A glutamate in a loop between helices lies at the center of this site on a bacterial four helix bundle protein. The binder is an antibody Fv.

Target sequence: MEKSSSCGFEGLVVWQKAHQFVLDVYKKTKLYPKEELFGLTSQYRRAAVSIAANIAEGYGKKGLNDKLRFYNISEGSINECRYYIILSRDLEYVNVADSESLYTELTTVQKLLFSYSQTIKRNSLSPNPQLQTPNSQLQTPNS

Starting design: VH: QVQLVQSGAEVKKPGSSVKVSCKASGGTFSSYYLHWVRQAPGQGLEWIGRILPFSGITNYNQKFKGRATITADKSTSTAYMELSSLRSEDTAVYYCARSDWDGGNTLAYWGQGTLVTVSS VL: QIQLTQSPSSLSASVGDRVTITCSASSSVSRFYWYQQKPGKAPKAWIYYASNLESGVPSRFSGSGSGTDYTLTISSLQPEDFATYYCQQIYLGIRTFGGGTKVEIK

Structure prediction before any mutation:
């Protein structure tokens, strides 16, 4: 029954890296003080989940503008998590080494999301008259 | 084998400033918060502030905000605490200390202390 | 900024006595610590997270409490326990110390 050649959003490298970041956030925030459970812990986890969830939702949309809207929400959540990484370090909930590791993970997700969004934008423009030509030098505008 | 070695004792006049140094060895200087704590003769411990050398971000006890300045030089693994507008009640032993992640952010490593005497 | 009030400021006790030191915070804290200091020495980390003994701390020491009220107990005082004990907390990167409790030989 696994005739499908698609893994859905789970096949996207950007989603896989975002999901791994979510798991690492849950692992680190488990050690946060209990007073943060409905404060920073909750807010950080929500923002981290939002990165992966909006990638998955954008994957399921058919229109270019709808896809990019959800990927933009993911980018906003990436920046929110950058702040939480810095805040967690400065509150001494996460040491410098682990903070830098999480920051690097998140940067990888951001770069992959940008790359993927550019690919989606480029592919959506390819069926235009320009894509019907054999000219491989044709460039699509970057949004 | 973390070691914190502080500059020598100082005698200062009221109204002047003092700058105490703390050279760290035996670890990654930039990755750990460096703290300053003082103790006046026969008195309790008083936290002055901290720095994370990695980022340069500082936090101060409100009592010392505006008079204390904590800095770090990563190239020499040395932290500094400068206290301005000195008064006789600033006479104290000034300690640097480093927190320890393994002990739950305890101030685990302490320098030998620097006596600062403020007298006319 | 959170204030810590230790009680008593000093006490006299005999070897073998049970000693209790209290520390009250002006508002709730979650990261709470105890230090021991002997004359002429830098403080030593003693108890972290309210109740966990640092390595090398004798089992006659215990810590308890949560929120605003914390306690250090020595079940049977020994000669090497005569020292000053300080409570300390961390909130938003800020540390505050209690005023200290000097434990003296009666």
């Amino acid at each position: 029954m696994e005739k499908s050649s698609s893994c859905g959003f789970e096949g996207l490298v950007v989603w896989q890296k975002a999901h791994q970041f979510v798991l690492d956030v849950y692992k680190k925030t488990k050690l946060y003080p209990k007073e943060e459970l409905f404060g920073l812990t909750s807010q950080y986890r929500r923002a981290a989940v939002s990165i992966a969830a909006n990638i998955a939702e954008g994957y399921g949309k058919k229109g270019l503008n709808d896809k990019l809207r959800f990927y933009n929400i993911s980018e906003g959540s990436i920046n929110e998590c950058r702040y939480y990484i810095i805040l967690s370090r400065d509150l001494e909930y996460v040491n410098v080494a682990d903070s830098e590791s999480l920051y690097t993970e998140l940067t990888t997700v951001q770069k992959l999301l940008f790359s993927y969004s550019q690919t989606i934008k480029r592919n959506s423009l390819s069926p235009n008259p320009q894509l019907q030509t054999p000219n491989s030098q044709l460039q699509t505008p970057n949004s | 084998q973390v070691q914190l070695v502080q500059s020598g004792a100082e005698v200062k006049k009221p109204g002047s400033s003092v700058k105490v140094s703390c050279k760290a060895s035996g670890g990654t200087f930039s990755s750990y918060y460096l703290h300053w704590v003082r103790q006046a003769p026969g008195q309790g411990l008083e936290w002055i502030g901290r720095i994370l050398p990695f980022s340069g971000i500082t936090n101060y006890n409100q009592k010392f905000k505006g008079r204390a300045t904590i800095t770090a030089d990563k190239s020499t693994s040395t932290a500094y605490m400068e206290l301005s507008s000195l008064r006789s009640e600033d006479t104290a032993v000034y300690y640097c200390a480093r927190s320890d992640w393994d002990g739950g952010n305890t101030l685990a490593y302490w320098g030998q202390g620097t006596l600062v005497t403020v007298s006319s | 900024q959170i204030q810590l009030t230790q009680s008593p400021s000093s006490l006299s006790a005999s070897v073998g006595d049970r000693v209790t030191i209290t520390c009250s915070a002006s508002s709730s804290v979650s990261r709470f610590y105890w230090y021991q200091q002997k004359p002429g020495k830098a403080p030593k980390a003693w108890i972290y997270y309210a109740s966990n003994l640092e390595s090398g701390v004798p089992s006659r020491f215990s810590g308890s409490g949560s929120g605003t009220d914390y306690t250090l107990t020595i079940s049977s005082l020994q000669p090497e326990d005569f020292a000053t004990y300080y409570c300390q907390q961390i909130y938003l990167g800020i540390r505050t110390f209690g005023g200290g409790t000097k434990v003296e030989i009666k």

Every structure, gain, loss and tie here is computed, not measured. Antibody residues carry H: (heavy) or L: (light), target residues have no prefix, and numbering runs sequentially along each chain.

At the outset, H:R50 and L:R95 form salt bridges with that glutamate, E92, while CDR-H2 covers R89, V96 and E100, and CDR-L1 meets P33 and E35. Each candidate is made from and compared with the best design so far, the incumbent.

The first candidate swaps S to D at positions H:31 and H:55, and L to F at position H:107. H:S31 rests on V96, H:S55 grazes R89, and H:L107 has no lasting contact. Predicted binding is sharply reduced. No reliable pose emerges, so the loss cannot be traced to one swap.

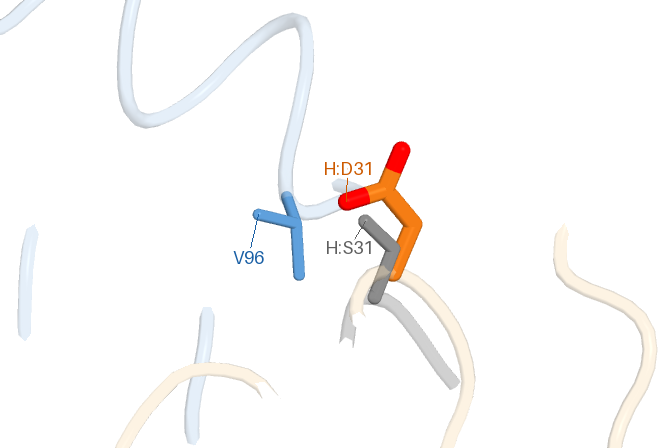
S to D at position H:31 beside V96, with the old side chain gray, the new one orange and the target blue. Here and below, any dashes link polar atoms that lie close in one sampled model; a bond that most other predictions lack is treated as absent in the text.

Next come Y to R at position H:33, S to D at position H:55, and Y to H at position L:91. H:Y33 hydrogen-bonds to the R89 backbone and lies against E92, while H:S55 brushes R89 and L:Y91 brushes E35. This is expected to be a much weaker binder. Its placement is uncertain, though losing the H:Y33 contacts is a plausible cost.

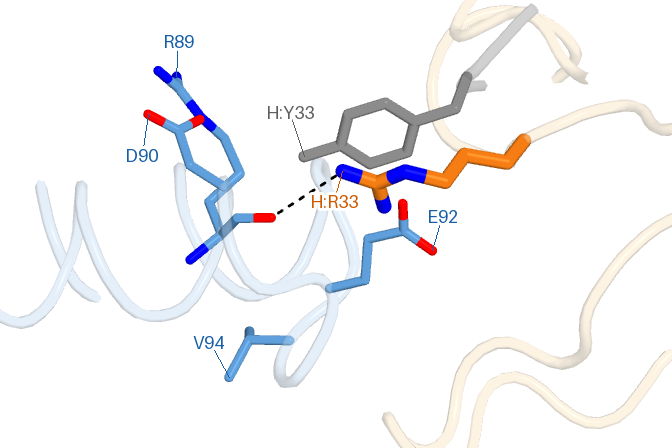
Y to R at position H:33, with R89, D90, E92 and V94.

The third candidate pairs N to Y at position H:105 with R to K at position L:95. The asparagine only skims E92, whereas the arginine forms a salt bridge with it. Predicted affinity is far lower, and no dependable structure results. Lysine keeps the charge but may not reproduce arginine's reach and geometry.

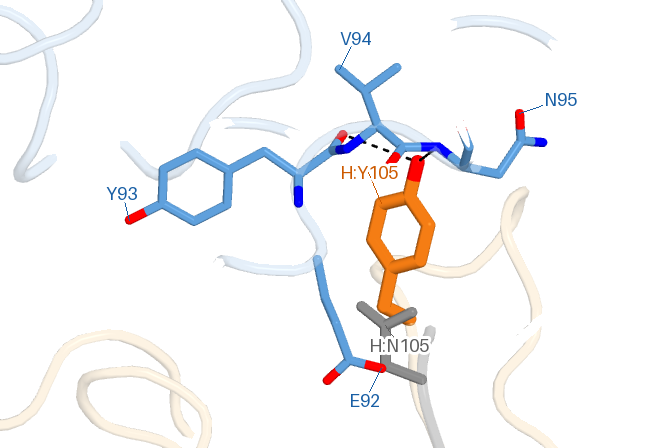
N to Y at position H:105, with E92, Y93, V94 and N95.

Another pair is S to Y at position H:55, at the edge of R89, and L to M at position L:92, where the binder's leucine sits against the target's L91. Predicted binding is greatly reduced. Without a trustworthy pose, the contacts offer no explanation.

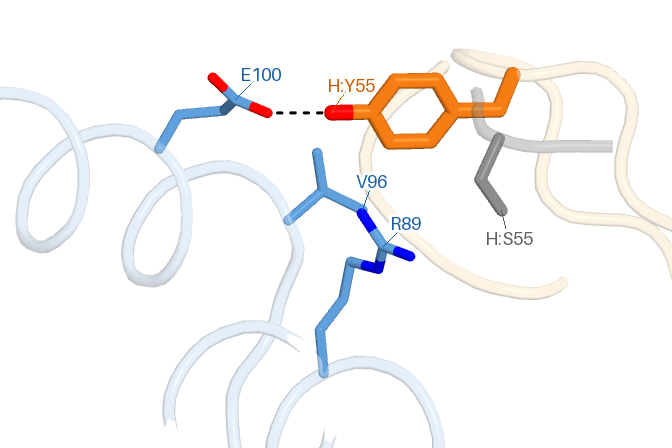
S to Y at position H:55, with R89, V96 and E100.

The fifth candidate swaps L to D at position H:52 and R to I at position L:31. H:L52 contacts R89 and V96; L:R31 touches P33 and Y93 and hydrogen-bonds to the backbone of L91 and E92. A far weaker binder is expected. The complex is poorly defined, but either swap could hurt, since aspartate offers little nonpolar surface and isoleucine's side chain cannot hydrogen-bond.

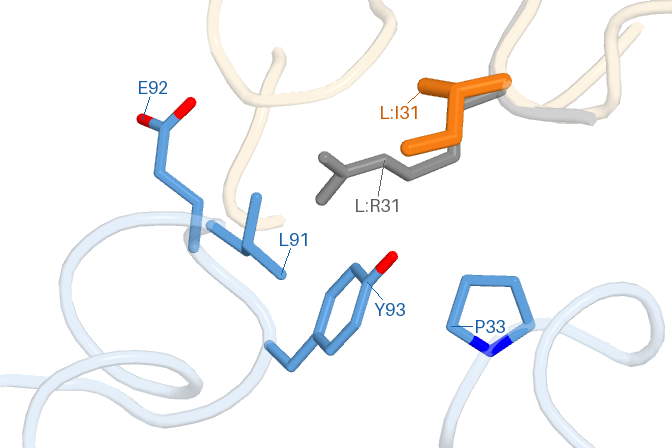
R to I at position L:31, laid onto the earlier design's pose, with P33, L91, E92 and Y93.

In CDR-H3, W to S at position H:101 accompanies N to F at position H:105. The tryptophan lies over E92, V94 and N95, while the asparagine hardly reaches E92. Predicted binding is improved, making this the incumbent. H:S101 hydrogen-bonds to N95, and H:F105 spreads across E92 through N95. Elsewhere, H:F54 gains contact with R89 and H:S99 hydrogen-bonds to E92. The phenyl ring seems to take over the tryptophan's job, though neither swap is tested alone.

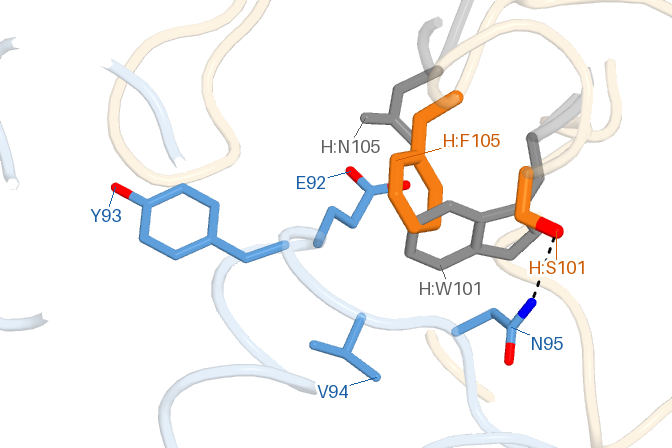
W to S at position H:101 and N to F at position H:105, with E92 through N95.

The seventh candidate swaps I to N at position H:57, a CDR-H2 residue touching D90. Predicted affinity is higher, and the swap is kept. The asparagine still touches D90, while E92 loses its packing with H:R50 and its hydrogen bond with H:S99. A polar neighbor may suit aspartate better, but the contacts do not explain the gain.

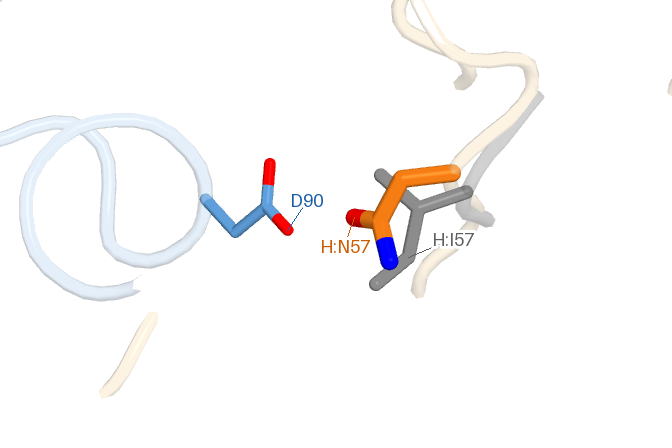
I to N at position H:57, beside D90.

The eighth combines S to D at position H:31, S to R at position H:99, and G to Y at position L:93. H:S31 rests on V96, H:S99 now only grazes E92, and L:G93 skims L91 and E92. It is expected to be a stronger binder, and all three swaps carry forward. H:D31 adds a backbone-to-backbone hydrogen bond with V96, H:R99 lies against E92 and bonds to its backbone, and L:Y93 just brushes D90 and E92. H:Y32 gains a hydrogen bond to N95, and H:Y33 moves its bond from R89 to D90, while H:N57 leaves D90 and H:F105 leaves E92. Arginine plausibly suits this acidic patch, but the credit cannot be divided here.

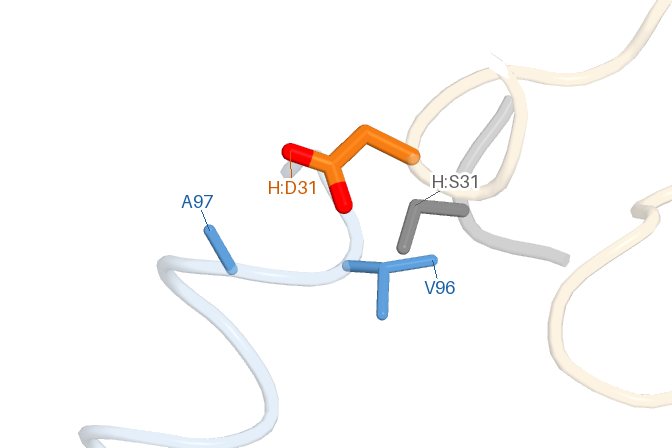
S to D at position H:31, with V96 and A97.

Next is F to V at position H:54, where the ring spans V96 and E100. Predicted binding is reduced. Valine reaches only V96, and H:D31 also loses its packing there, suggesting that this helix face needs a larger side chain.

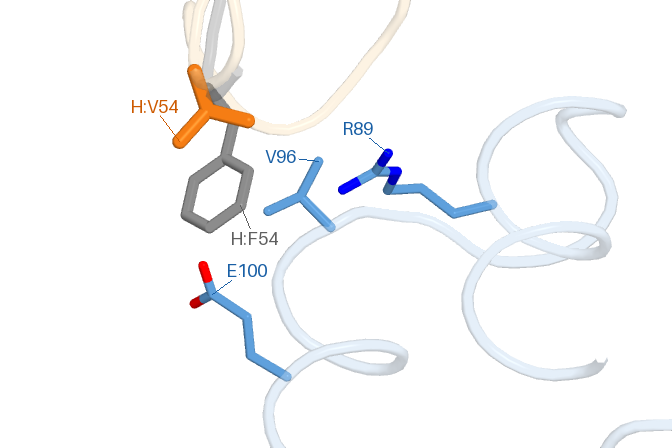
F to V at position H:54, with R89, V96 and E100.

The tenth candidate swaps F to L at position H:105, whose ring now rests on P33 and Y93. Predicted affinity is lower. Leucine contacts E92 instead, probably because it cannot match the fit of a flat aromatic face against proline and tyrosine rings.

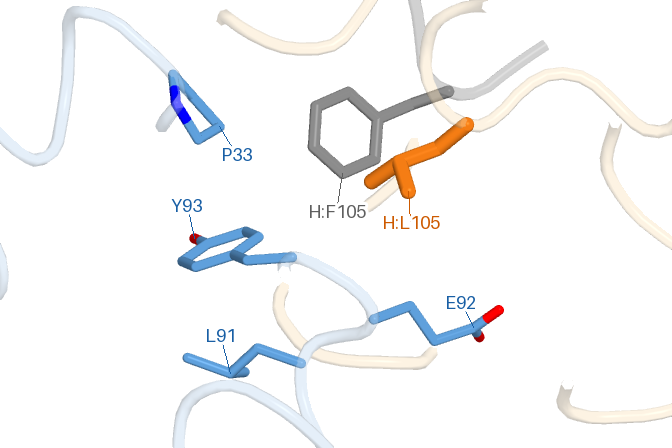
F to L at position H:105, with P33, L91, E92 and Y93.

L to D at position H:52 now appears alone, replacing the leucine against R89 and V96. A weaker binder is expected. Aspartate forms a salt bridge with R89, but both it and H:D31 lose their packing against V96. The charge pair apparently fails to repay the lost nonpolar contact.

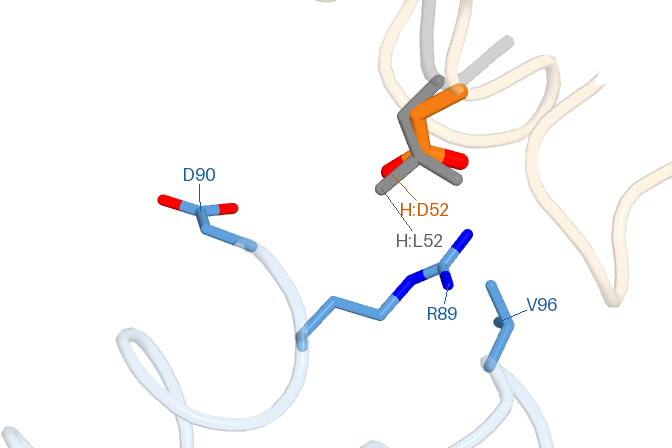
L to D at position H:52, with R89, D90 and V96.

The twelfth candidate joins F to V at position H:54 with Y to G at position L:93. The phenylalanine covers V96 and E100; the tyrosine scarcely meets D90 and E92. Predicted binding is sharply reduced, with no reliable pose. Since the valine alone costs less, the glycine likely adds to the damage.

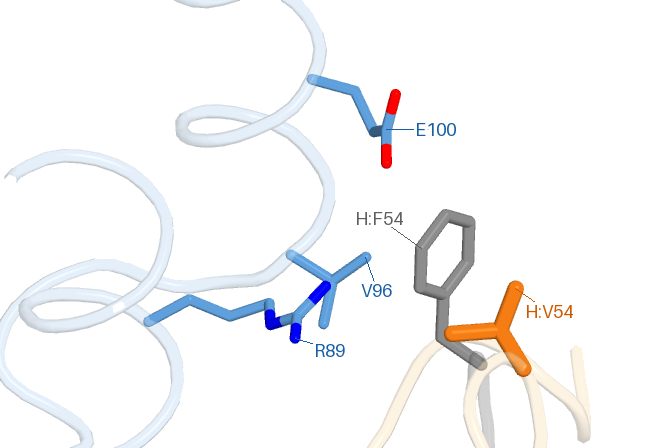
F to V at position H:54, shown near R89, V96 and E100.

Three CDR-H3 swaps follow: R to T at position H:99, D to S at position H:102, and F to N at position H:105. H:R99 holds E92, H:D102 has no persistent contact, and H:F105 covers P33 and Y93. Predicted affinity is lower. Threonine only grazes E92, serine skims Y93 through N95 and D98, and asparagine hydrogen-bonds to the backbone of L91 and E92. L:R95 regains its salt bridge with E92, yet these polar gains seem insufficient to replace the arginine and the ring.

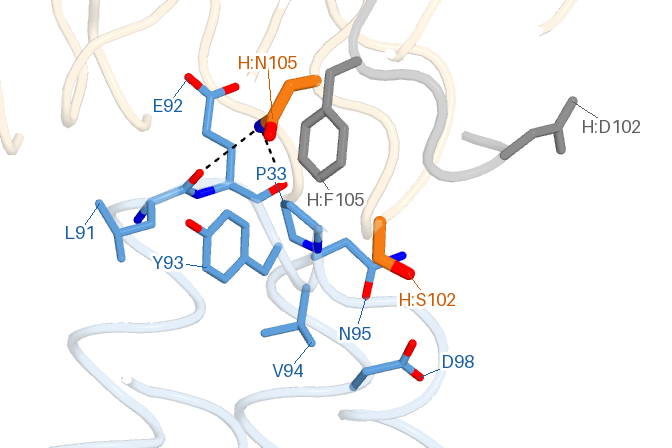
F to N at position H:105 and D to S at position H:102, with P33, L91 through N95, and D98.

The fourteenth candidate pairs R to T at position H:99 with S to W at position H:101. The arginine bonds to the E92 backbone, while the serine by now has no stable contact. Predicted binding is reduced. Threonine hydrogen-bonds to E92, tryptophan lies on Y93 and V94, and H:F105 and L:R95 both re-engage E92. Losing H:R99, as in the previous candidate, may outweigh these additions, though that swap is not isolated.

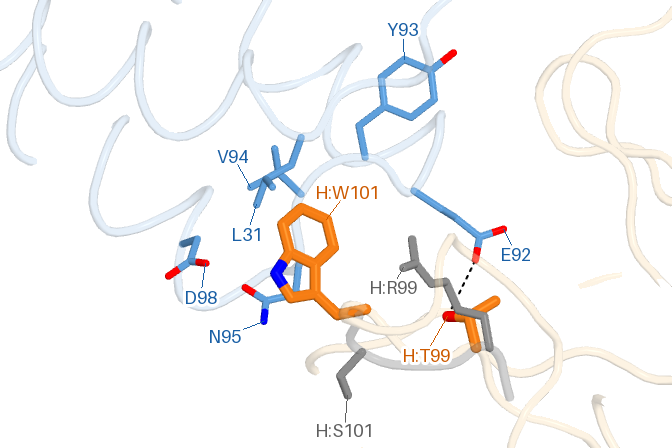
S to W at position H:101 and R to T at position H:99, with target residues L31, E92 through N95, and D98.

Y to G at position L:93 then comes alone, replacing the CDR-L3 tyrosine that brushes D90 and E92. Predicted affinity is far lower, and the antibody cannot be placed with confidence. Such light contacts do not explain the loss; perhaps glycine leaves the loop too flexible, or the ring supports neighboring side chains.

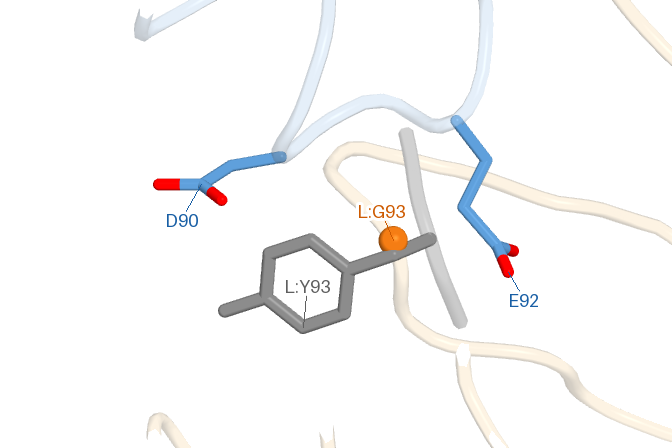
Y to G at position L:93, with D90 and E92.

The sixteenth candidate swaps Y to W at position H:33 and F to M at position H:54. H:Y33 hydrogen-bonds to D90 and lies against D90 and E92, while H:F54 spans V96 and E100. It is expected to be a much weaker binder. Tryptophan keeps the packing but bonds to the R89 backbone instead, and methionine reaches only V96. Losing the D90 bond and the E100 contact may both contribute.

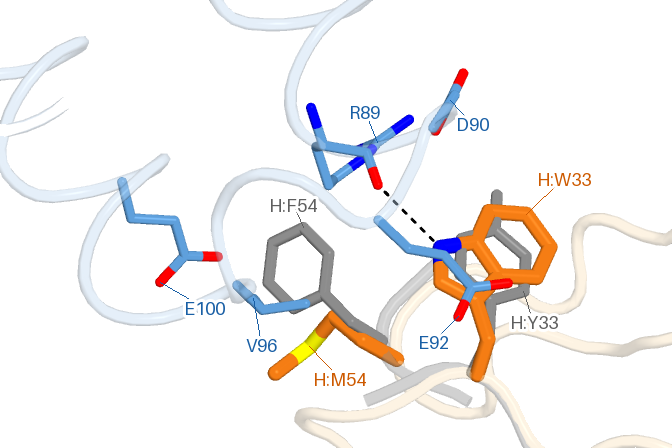
Y to W at position H:33 and F to M at position H:54, with R89, D90, E92, V96 and E100.

The eighth candidate is the best overall, with predicted binding greatly improved over the start. It carries H:D31, H:N57, H:R99, H:S101, H:F105 and L:Y93.

Final design: VH: QVQLVQSGAEVKKPGSSVKVSCKASGGTFSDYYLHWVRQAPGQGLEWIGRILPFSGNTNYNQKFKGRATITADKSTSTAYMELSSLRSEDTAVYYCARRDSDGGFTLAYWGQGTLVTVSS VL: QIQLTQSPSSLSASVGDRVTITCSASSSVSRFYWYQQKPGKAPKAWIYYASNLESGVPSRFSGSGSGTDYTLTISSLQPEDFATYYCQQIYLYIRTFGGGTKVEIK

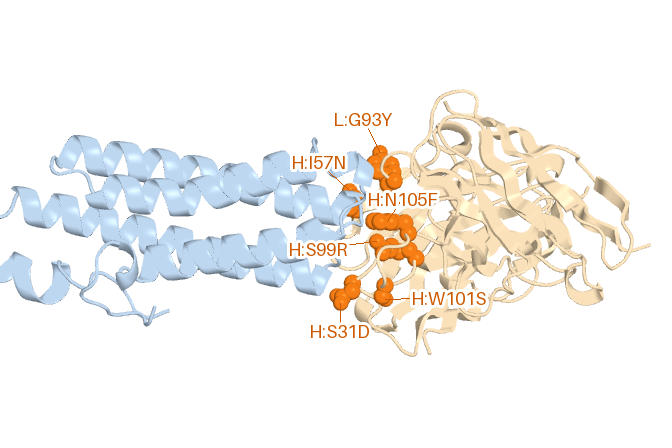
The final complex, with the target pale blue, the binder pale orange and side chains that differ from the start as orange spheres.

The predictions favor a binder that surrounds D90 and E92 with positive charge and hydrogen-bond donors, here H:R50, H:R99, H:Y33 and H:H35. On one flank, they favor nonpolar cover for V96, with leucine at H:52 and a phenylalanine at H:54 that also reaches E100, alongside hydrogen bonds from H:D31 to V96 and H:Y32 to N95. On the other, they favor an aromatic ring at H:105 against P33 and Y93, while L:S30 and L:R31 give E35 polar partners and L:L92 meets L91.

They disfavor smaller or nonaromatic replacements for H:F54 and H:F105, trading the packing of H:L52 for a salt bridge, and returning L:Y93 to glycine, however little that tyrosine appears to touch.